# A minibinder against a HobA family DNA replication regulator

The target is a bacterial HobA family DNA replication regulator.

Target sequence: MQDFLSFVKDFIQKKGMLYSWLDSERFKISPLLSSRLSYLLDGKTFIVICDDERTWFEEYFLSLVNAKSARPLLPFFSLKGFKLDNYDKNEDLLDDVLDLAYPNGYIYIYFGKDSSKMAKLAKNRKDSLMFILDEEYDNSFCLKSSDEHLDIKLITIAQLINACLDAIIFAKVKI

Starting binder sequence: SEEEMLRAAGEVFLEIVRKYRLTRRQVLELAAIVIAAYVIRYGASLRAVRRVIRRAIRQYRREQ

The predicted pose of the binder on its target:
Amino acid sequence: MQDFLSFVKDFIQKKGMLYSWLDSERFKISPLLSSRLSYLLDGKTFIVICDDERTWFEEYFLSLVNAKSARPLLPFFSLKGFKLDNYDKNEDLLDDVLDLAYPNGYIYIYFGKDSSKMAKLAKNRKDSLMFILDEEYDNSFCLKSSDEHLDIKLITIAQLINACLDAIIFAKVKI
Amino acid sequence: SEEEMLRAAGEVFLEIVRKYRLTRRQVLELAAIVIAAYVIRYGASLRAVRRVIRRAIRQYRREQ
């Protein structure tokens, strides 16, 4: 088994120039990924949510993780099946419904603005994996909304996460 | 075990219906959500999950 930080480094270097921005960030992103993605091994479910401007990325991410491949389907889902608008006005109801739906536990993976309704939802769930625009928090990863390459960087993060999930499932990395 | 998980699910389902005073439509939506989640995520028997939820709905109706 390979060390997780070493795996991330090798992935970034193998992928070349598009991913090079992650090289300086690997010490920040690697512990977030290892600590949160390891919940897959505990049987937890991951709920992928984004702010309103990144619905394209939510769809991309879910499609990527559960692409038709030799890998088993992973428990990564959206909130769309829960008719969020109907439950959205009562956060306690949504929490109770999700706990009923996923009795082995769930966490969020969030991408977007700090001020969004979905960011608030994810922050209220312990150990959610947070990629937040323009705000720096302990235990989250900060991106800049002013970055002209933001969308490309989001795609590279999704590809990195997908590779980490593959490595975790096939026991290629130490967690 | 699967049987314990499904029994607990039926009780929690009914508690949610009572606590939030769900309408008939919302109860059916919740039932569909729970069935899908348990079958897809946990590989539970579709027949077993539907039976547990049906019993919870019948109990709720008797209590009204």
């Amino acid at each position: 088994m390979q060390d997780f930080l070493s795996f991330v480094k090798d992935f970034i270097q193998k992928k070349g120039m598009l991913y090079s921005w992650l090289d300086s960030e690997r010490f920040k992103i690697s512990p977030l990924l290892s600590s949160r993605l390891s919940y897959l091994l505990d049987g937890k479910t991951f709920i992928v949510i984004c702010d309103d401007e990144r619905t394209w990325f939510e769809e991309y991410f879910l499609s990527l993780v559960n692409a038709k491949s030799a890998r088993p389907l992973l428990p990564f889902f959206s909130l769309k099946g829960f008719k969020l608008d109907n439950y959205d006005k009562n956060e306690d109801l949504l929490d109770d419904v999700l706990d009923l739906a996923y009795p082995n536990g769930y966490i969020y993976i969030y991408f977007g603005k700090d001020s969004s309704k979905m960011a608030k939802l994810a922050k209220n769930r312990k150990d959610s994996l947070m990629f937040i625009l323009d705000e720096e928090y302990d235990n989250s990863f900060c991106l800049k909304s002013s970055d002209e390459h933001l969308d490309i960087k989001l795609i590279t993060i999704a590809q990195l996460i997908n590779a980490c999930l593959d490595a975790i499932i096939f026991a290629k990395v130490k967690i | 075990s699967e049987e314990e998980m499904l029994r607990a699910a039926g009780e929690v389902f009914l508690e949610i219906v009572r606590k939030y005073r769900l309408t008939r439509r919302q109860v059916l939506e919740l039932a569909a959500i729970v069935i899908a989640a348990y079958v897809i995520r946990y590989g539970a028997s579709l027949r077993a999950v539907r039976r547990v939820i049906r019993r919870a709905i019948r109990q709720y109706r008797r209590e009204q």

All structures and binding effects described here are computed predictions, and none is an experimental finding.

## The surface around target Leu100, Pro103 and Asp96

The model output for the binder substitution Tyr38Met is greatly impaired binding to the target. In the starting design, Tyr38 on helix 2 hydrogen bonds to the backbone of target Leu100 and rests against target Ala101 and Pro103. Methionine only grazes Ala101, and binder Ala37 loses its own contact with that residue. A flexible chain apparently cannot replace the ring and its hydroxyl, and the starting design remains the incumbent.

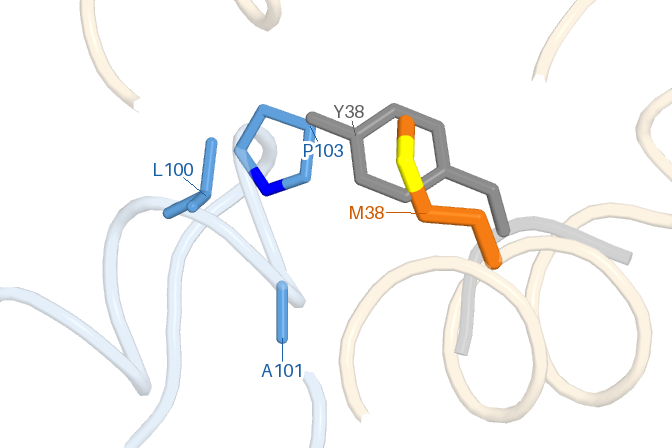
Tyr38Met, with the old side chain in gray, the new one in orange and target Leu100, Ala101 and Pro103 in blue. The close-ups each come from a single predicted structure, whose polar contacts are dashed; a bond that most other predictions lack is treated as absent in the text.

Grafting Ala9Met+Phe13Trp onto the incumbent is predicted to loosen its grip severely. Both enlarged helix 1 side chains lie against target Leu100, which Phe13 already contacts and Ala9 only brushes. Binder Val34 gains contact with target Ala101, but binder Ala37 and Tyr38 lose it, and the Tyr38 hydrogen bond disappears. The added bulk may unseat helix 2, although neither substitution can be blamed individually.

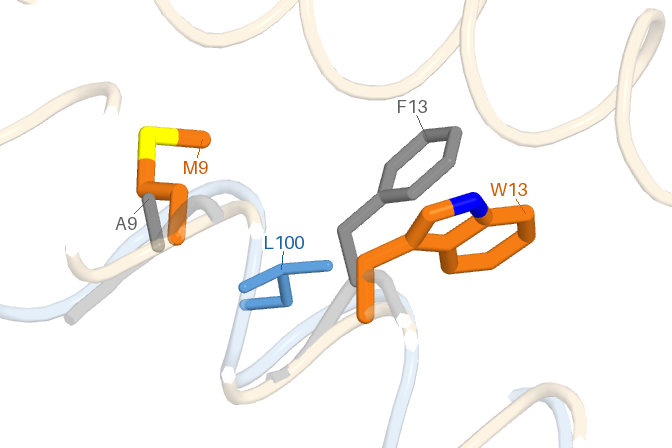
Ala9Met+Phe13Trp beside target Leu100.

With Tyr20Gln, predicted binding weakens sharply. Tyr20, on binder helix 1, lies against target Asn90, Asp92, Leu93 and Asp96, and hydrogen bonds to Asp96 and the Asp92 backbone. The variant cannot be placed reliably on the target, so its contacts are unknown. Glutamine can form hydrogen bonds, but probably lacks the reach and broad surface this site needs.

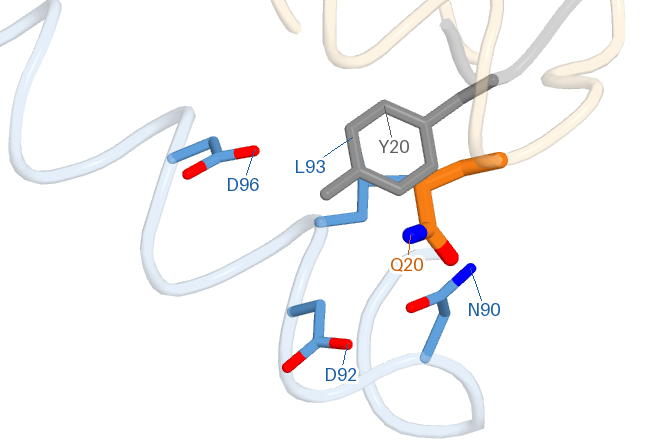
Tyr20Gln laid onto the incumbent's pose, with target Asn90, Asp92, Leu93 and Asp96.

In the Tyr20Lys variant, the modelled interaction is greatly weakened. A positive charge might seem suited to target Asp92 and Asp96, yet again no dependable binding arrangement emerges. Charge alone appears unable to replace the packing and hydrogen bonding of tyrosine.

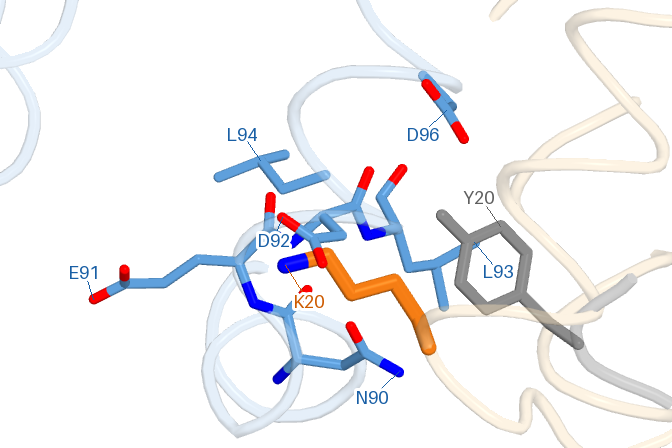
Tyr20Lys laid onto the incumbent's pose, near target Asn90, Asp92, Leu93 and Asp96.

According to the prediction, Tyr42Ser makes the binder much worse at holding the target. Tyr42 on helix 2 covers target Tyr102, Pro103 and Asn104 and hydrogen bonds to the Asn104 backbone, whereas serine makes no lasting contact. Binder Arg41 gains a hydrogen bond to the backbone of target Ala101, but binder Tyr38 loses both its hydrogen bond and its packing. The large ring may therefore also help to seat its neighbor one helical turn away.

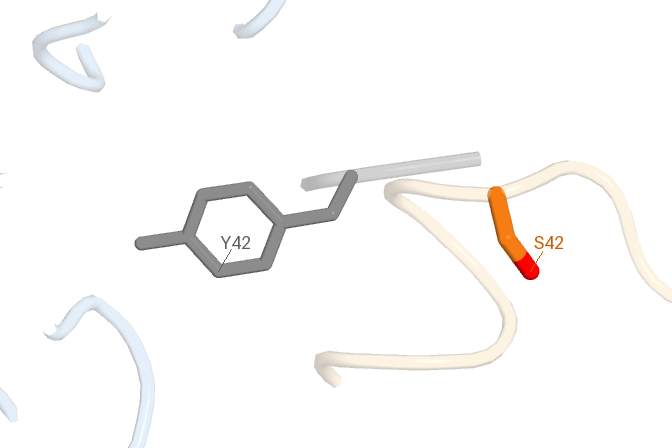
Tyr42Ser, with the old binder laid onto the new pose and no target residue near enough to draw.

The model output for Val12Arg is improved binding. Valine on helix 1 contacts only target Leu100, while arginine keeps that contact and adds a salt bridge to target Asp96. Its long aliphatic stem and charged tip plausibly suit a site where a leucine lies beside an acid. Elsewhere, the backbone of binder Gln26 gains a hydrogen bond to target Tyr87, and binder Ile33 reaches target Val97. This variant becomes the incumbent.

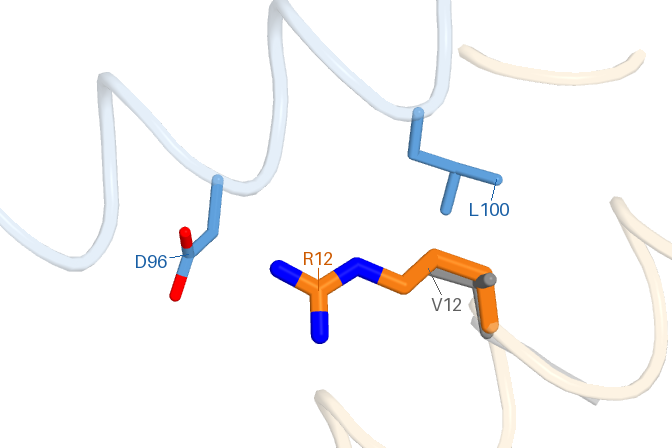
Val12Arg with target Asp96 and Leu100.

## The binder loop and its flanking helices

Grafting Gln26Leu+Ala37Val onto the incumbent greatly loosens its predicted grip. Both positions are on helix 2. Gln26 hydrogen bonds to the backbone of target Asp85 and engages target Tyr87, whereas leucine merely skims target Leu93. Val37 keeps the contacts of alanine with target Ala101 and Tyr102, but binder Met5, Leu30 and Ile33 each lose some packing. The missing polar contacts are a plausible cause, though the two substitutions are not separated.

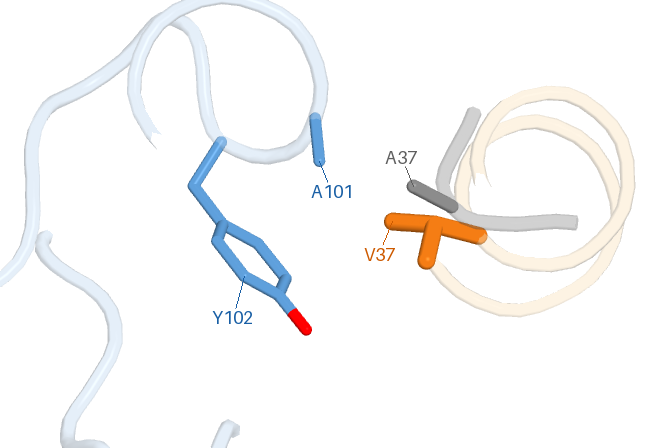
Ala37Val with target Ala101 and Tyr102.

With Leu22Phe, predicted binding holds about steady. Either side chain at this loop position lies against target Leu93, so the ring finds no new partner. Binder Tyr20 loses its packing with target Asp92, and the contacts that binder Gln26 and Ile33 gained alongside Val12Arg lapse, at little apparent net cost. The substitution is not adopted.

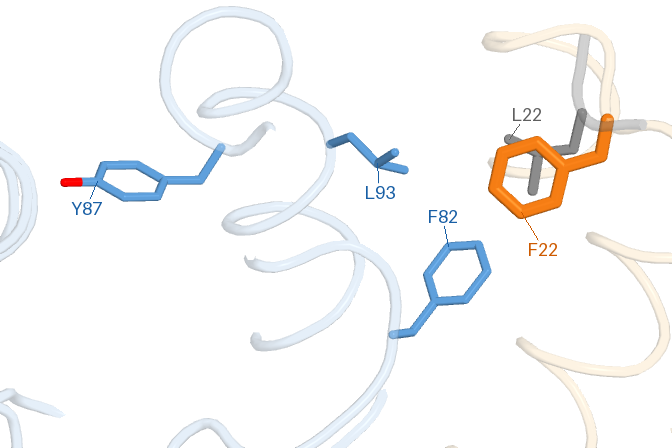
Leu22Phe with target Phe82, Tyr87 and Leu93.

In the Tyr38Phe variant, the computed interaction is weakened. The ring still meets target Ala101 and Pro103, but the hydrogen bond to the backbone of target Leu100 goes with the hydroxyl. The penalty is smaller than for methionine, suggesting that ring and hydroxyl each contribute.

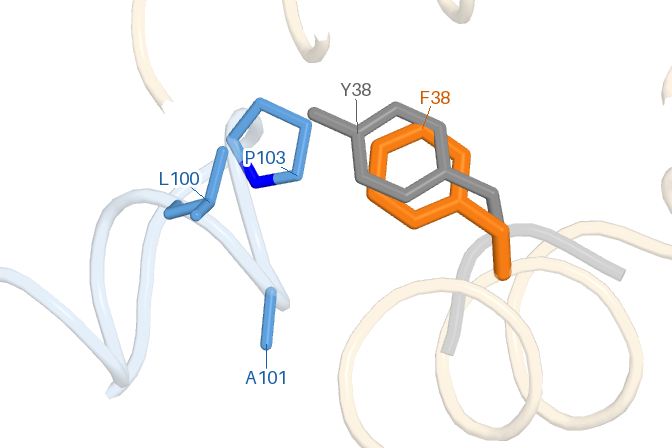
Tyr38Phe with target Leu100, Ala101 and Pro103.

According to the prediction, Tyr20Phe makes the binder far worse at holding the target. The incumbent's tyrosine hydrogen bonds to target Asp96 and the backbone of target Asp92, and with phenylalanine the model finds no trustworthy placement. Taken with the glutamine and lysine variants, this suggests that the site needs a polar group presented on a long, rigid ring.

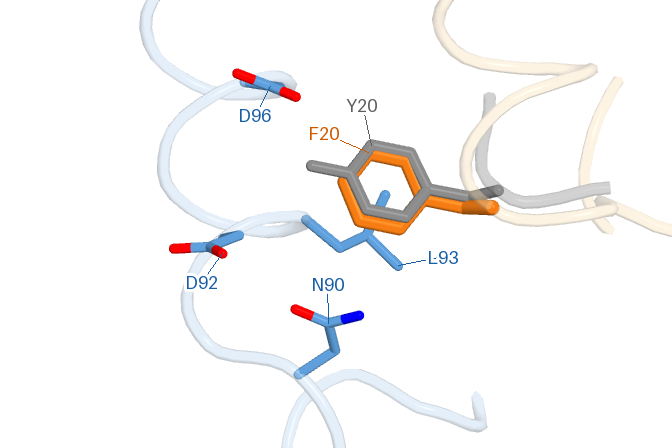
Tyr20Phe with target Asn90, Asp92, Leu93 and Asp96.

The model output for Arg25Glu is impaired binding. Arg25, early in helix 2, makes only glancing contact with target Asp85, and glutamate has no persistent partner. Binder Leu30 and Ile33 also lose contact with target Leu100 and Val97, respectively. Repulsion from Asp85 is a reasonable explanation, since charges interact even without close packing.

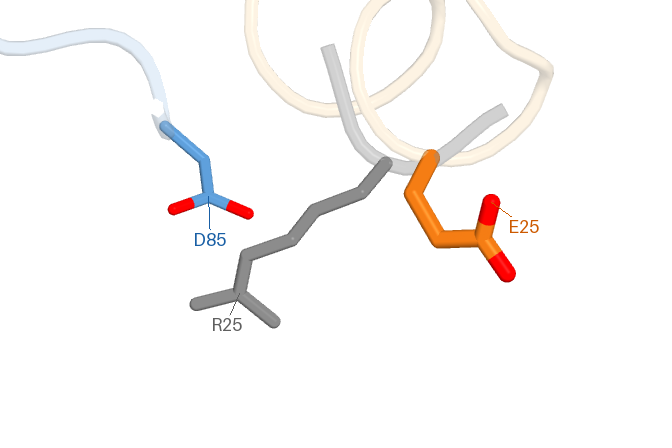
Arg25Glu near target Asp85.

Adding Glu29Val+Ala37Val to the incumbent is predicted to loosen its grip. On helix 2, position 29 shifts its contact from target Leu84 to Asp85, while Val37 loses target Tyr102 and scarcely reaches Ala101. Binder Ile16 gains contact with target Val97, but binder Met5, Ile33 and Tyr38 each give up some packing. Both variants containing Ala37Val fare poorly, hinting that a branched side chain fits badly there, but neither isolates it.

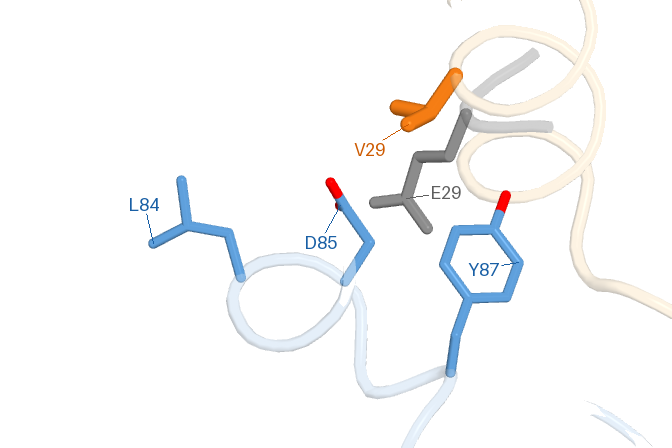
Glu29Val with target Leu84, Asp85 and Tyr87.

With Arg24Asp+Ala32Arg, predicted binding improves. Neither helix 2 position makes sustained contact with the target before or after. Binder Met5, Gln26 and Arg41 even lose interactions with target Pro103, Tyr87 and Phe77, respectively, so the contacts do not explain the gain. An effect on helix stability or charge distribution is possible, and neither substitution can be credited alone. Both join Val12Arg in the new incumbent.

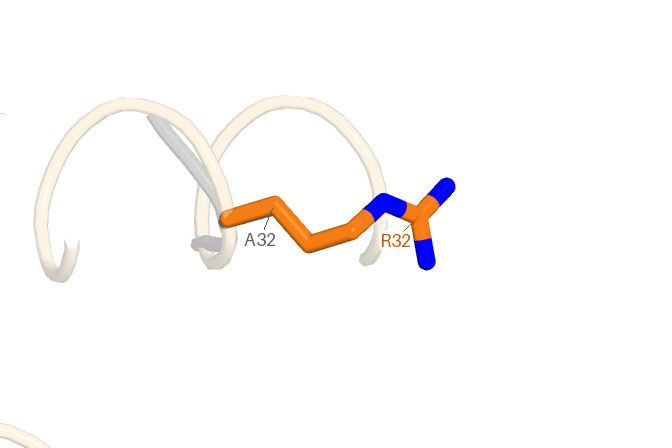
Ala32Arg, with no target residue near enough to draw.

## Helix 2 and the adjoining loop

In the Arg41Lys variant, the modelled interaction is weakened. Arg41 on helix 2 hydrogen bonds to target Thr45 and to the backbone of target Gly43 and Lys44, while lying along target Pro75 and Tyr102. Lysine retains all of this except the bond to Lys44. Binder Ile40 also loses target Phe77, and binder Tyr42 loses target Tyr102 and Asn104. The broad guanidinium group probably secures this end of the helix better than a single amine does.

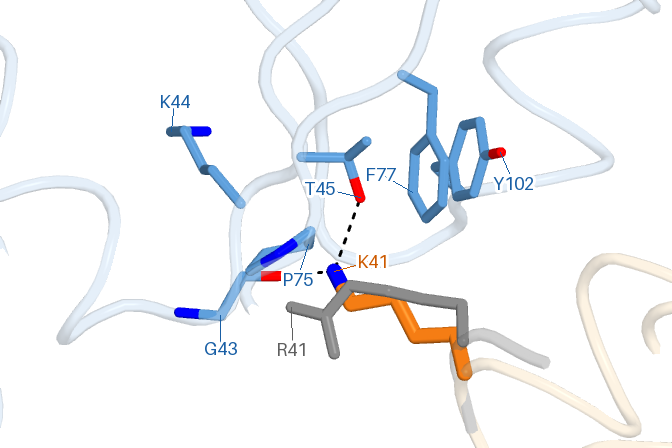
Arg41Lys with target Gly43, Lys44, Thr45, Pro75, Phe77 and Tyr102.

According to the prediction, Tyr42Phe makes the binder worse at holding the target. Tyrosine spans target Tyr102, Pro103 and Asn104, whereas phenylalanine keeps only Pro103. Neighboring binder Arg41 loses its contacts with target Lys44 and Tyr102. Tyr42 shows no hydrogen bond to the target in this incumbent, so its hydroxyl may matter through added reach or ring positioning.

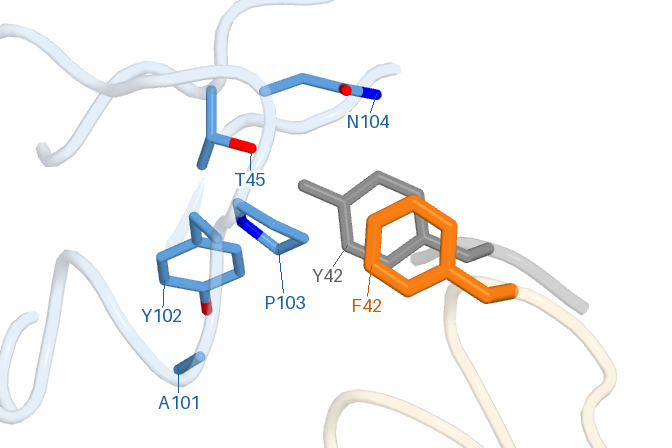
Tyr42Phe with target Tyr102, Pro103 and Asn104 among the surrounding residues.

The model output for Tyr38Val is severely impaired binding. Valine makes marginal contact with target Ala101 and gives up both target Pro103 and the hydrogen bond to target Leu100. Binder Leu30, Arg41 and Tyr42 lose contacts too. As with methionine, removing the ring appears to cost more than removing the hydroxyl alone.

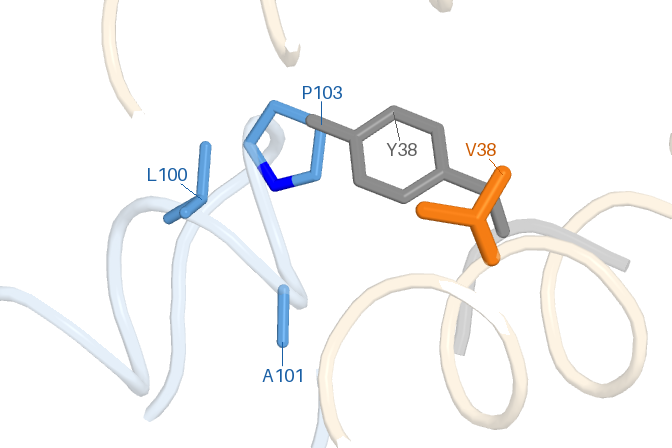
Tyr38Val with target Leu100, Ala101 and Pro103.

Grafting Arg25His onto the incumbent leaves its predicted grip essentially unchanged. In this background Arg25 forms a salt bridge with target Asp85, which histidine exchanges for a hydrogen bond. Given the glutamate result, the position seems to favor a partner compatible with the acid, without requiring a full positive charge. Arginine is retained.

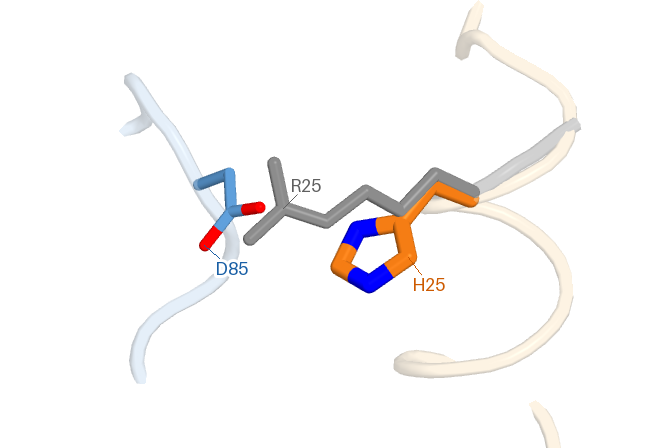
Arg25His beside target Asp85.

With Ala37Gly, computed binding weakens. The alanine methyl group sits against target Ala101 and Tyr102, which glycine hardly reaches, and binder Arg41 loses its hydrogen bond to the backbone of target Lys44. Glycine probably leaves a small gap and may also make helix 2 less stable.

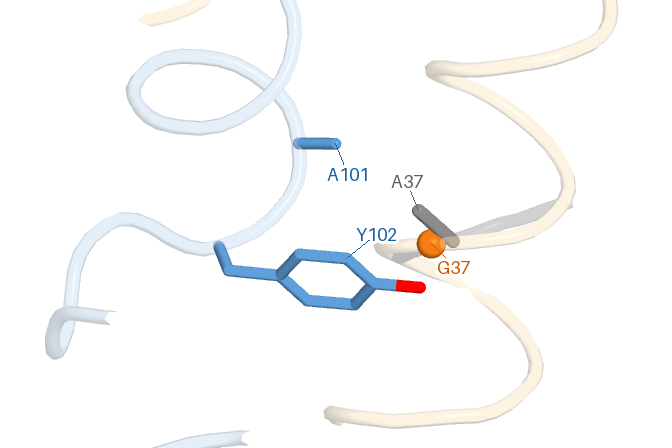
Ala37Gly with target Ala101 and Tyr102.

In the Leu22Phe variant, now built on the incumbent carrying Arg24Asp+Ala32Arg, the predicted interaction is strengthened. Leucine contacts only target Leu93, but the ring here bridges target Leu84 and Leu93. Binder Gln26 gains a hydrogen bond to target Asp85, and binder Arg41 regains target Phe77. Binder Tyr20 loses its packing with target Asp92 and its bonds to the target backbone, yet keeps its bond to target Asp96. The wider hydrophobic contact may explain why a previously neutral substitution helps in this background, and it is carried forward.

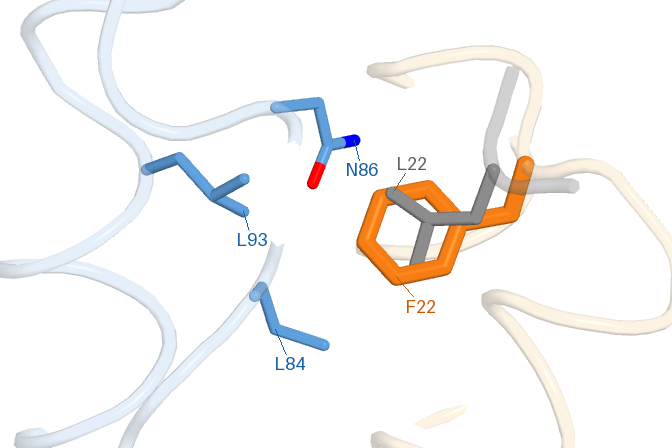
Leu22Phe with target Leu84, Asn86 and Leu93.

## The interface as a whole

The best design overall carries Val12Arg+Leu22Phe+Arg24Asp+Ala32Arg. It is predicted to bind far better than the starting design, and its interface is modelled with confidence.

Final binder sequence: SEEEMLRAAGERFLEIVRKYRFTDRQVLELARIVIAAYVIRYGASLRAVRRVIRRAIRQYRREQ

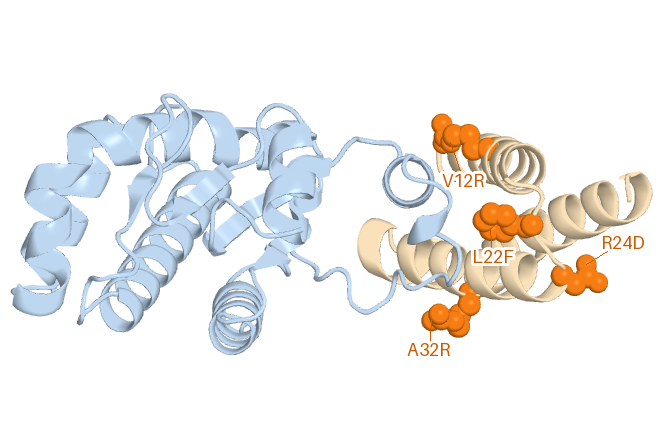
The final complex, with the target in pale blue, the binder in pale orange and the side chains that differ from the start as orange spheres.

The predictions favor a binder anchored by tyrosines at positions 20, 38 and 42. Tyr20 combines packing and hydrogen bonding around target Leu93 and Asp96, Tyr38 bonds to the backbone of target Leu100 while covering target Ala101 and Pro103, and Tyr42 lies over target Tyr102 and Pro103. Even phenylalanine falls short at each position. Arginine is preferred to lysine at binder position 41, facing target Gly43 and Thr45, and alanine to glycine at position 37. Between these anchors, binder Phe13, Ile16, Leu30, Ile33 and Val34 form a hydrophobic face against target Phe82, Leu84, Val97 and Leu100, although none is varied on its own.

Near the target's acidic residues, the predictions favor positive or hydrogen-bonding side chains: arginine or histidine at binder position 25, and arginine at position 12, although its salt bridge to target Asp96 is not among the final model's contacts. Phenylalanine at binder position 22 helps in the presence of Asp24 and Arg32, a pair that is itself favored without contacting the target.

The predictions argue against replacing the anchoring tyrosines or placing an acid opposite target Asp85. More tentatively, because the evidence comes from paired substitutions, they also disfavor extra bulk at binder positions 9 and 13, leucine at 26, and valine at 29 or 37.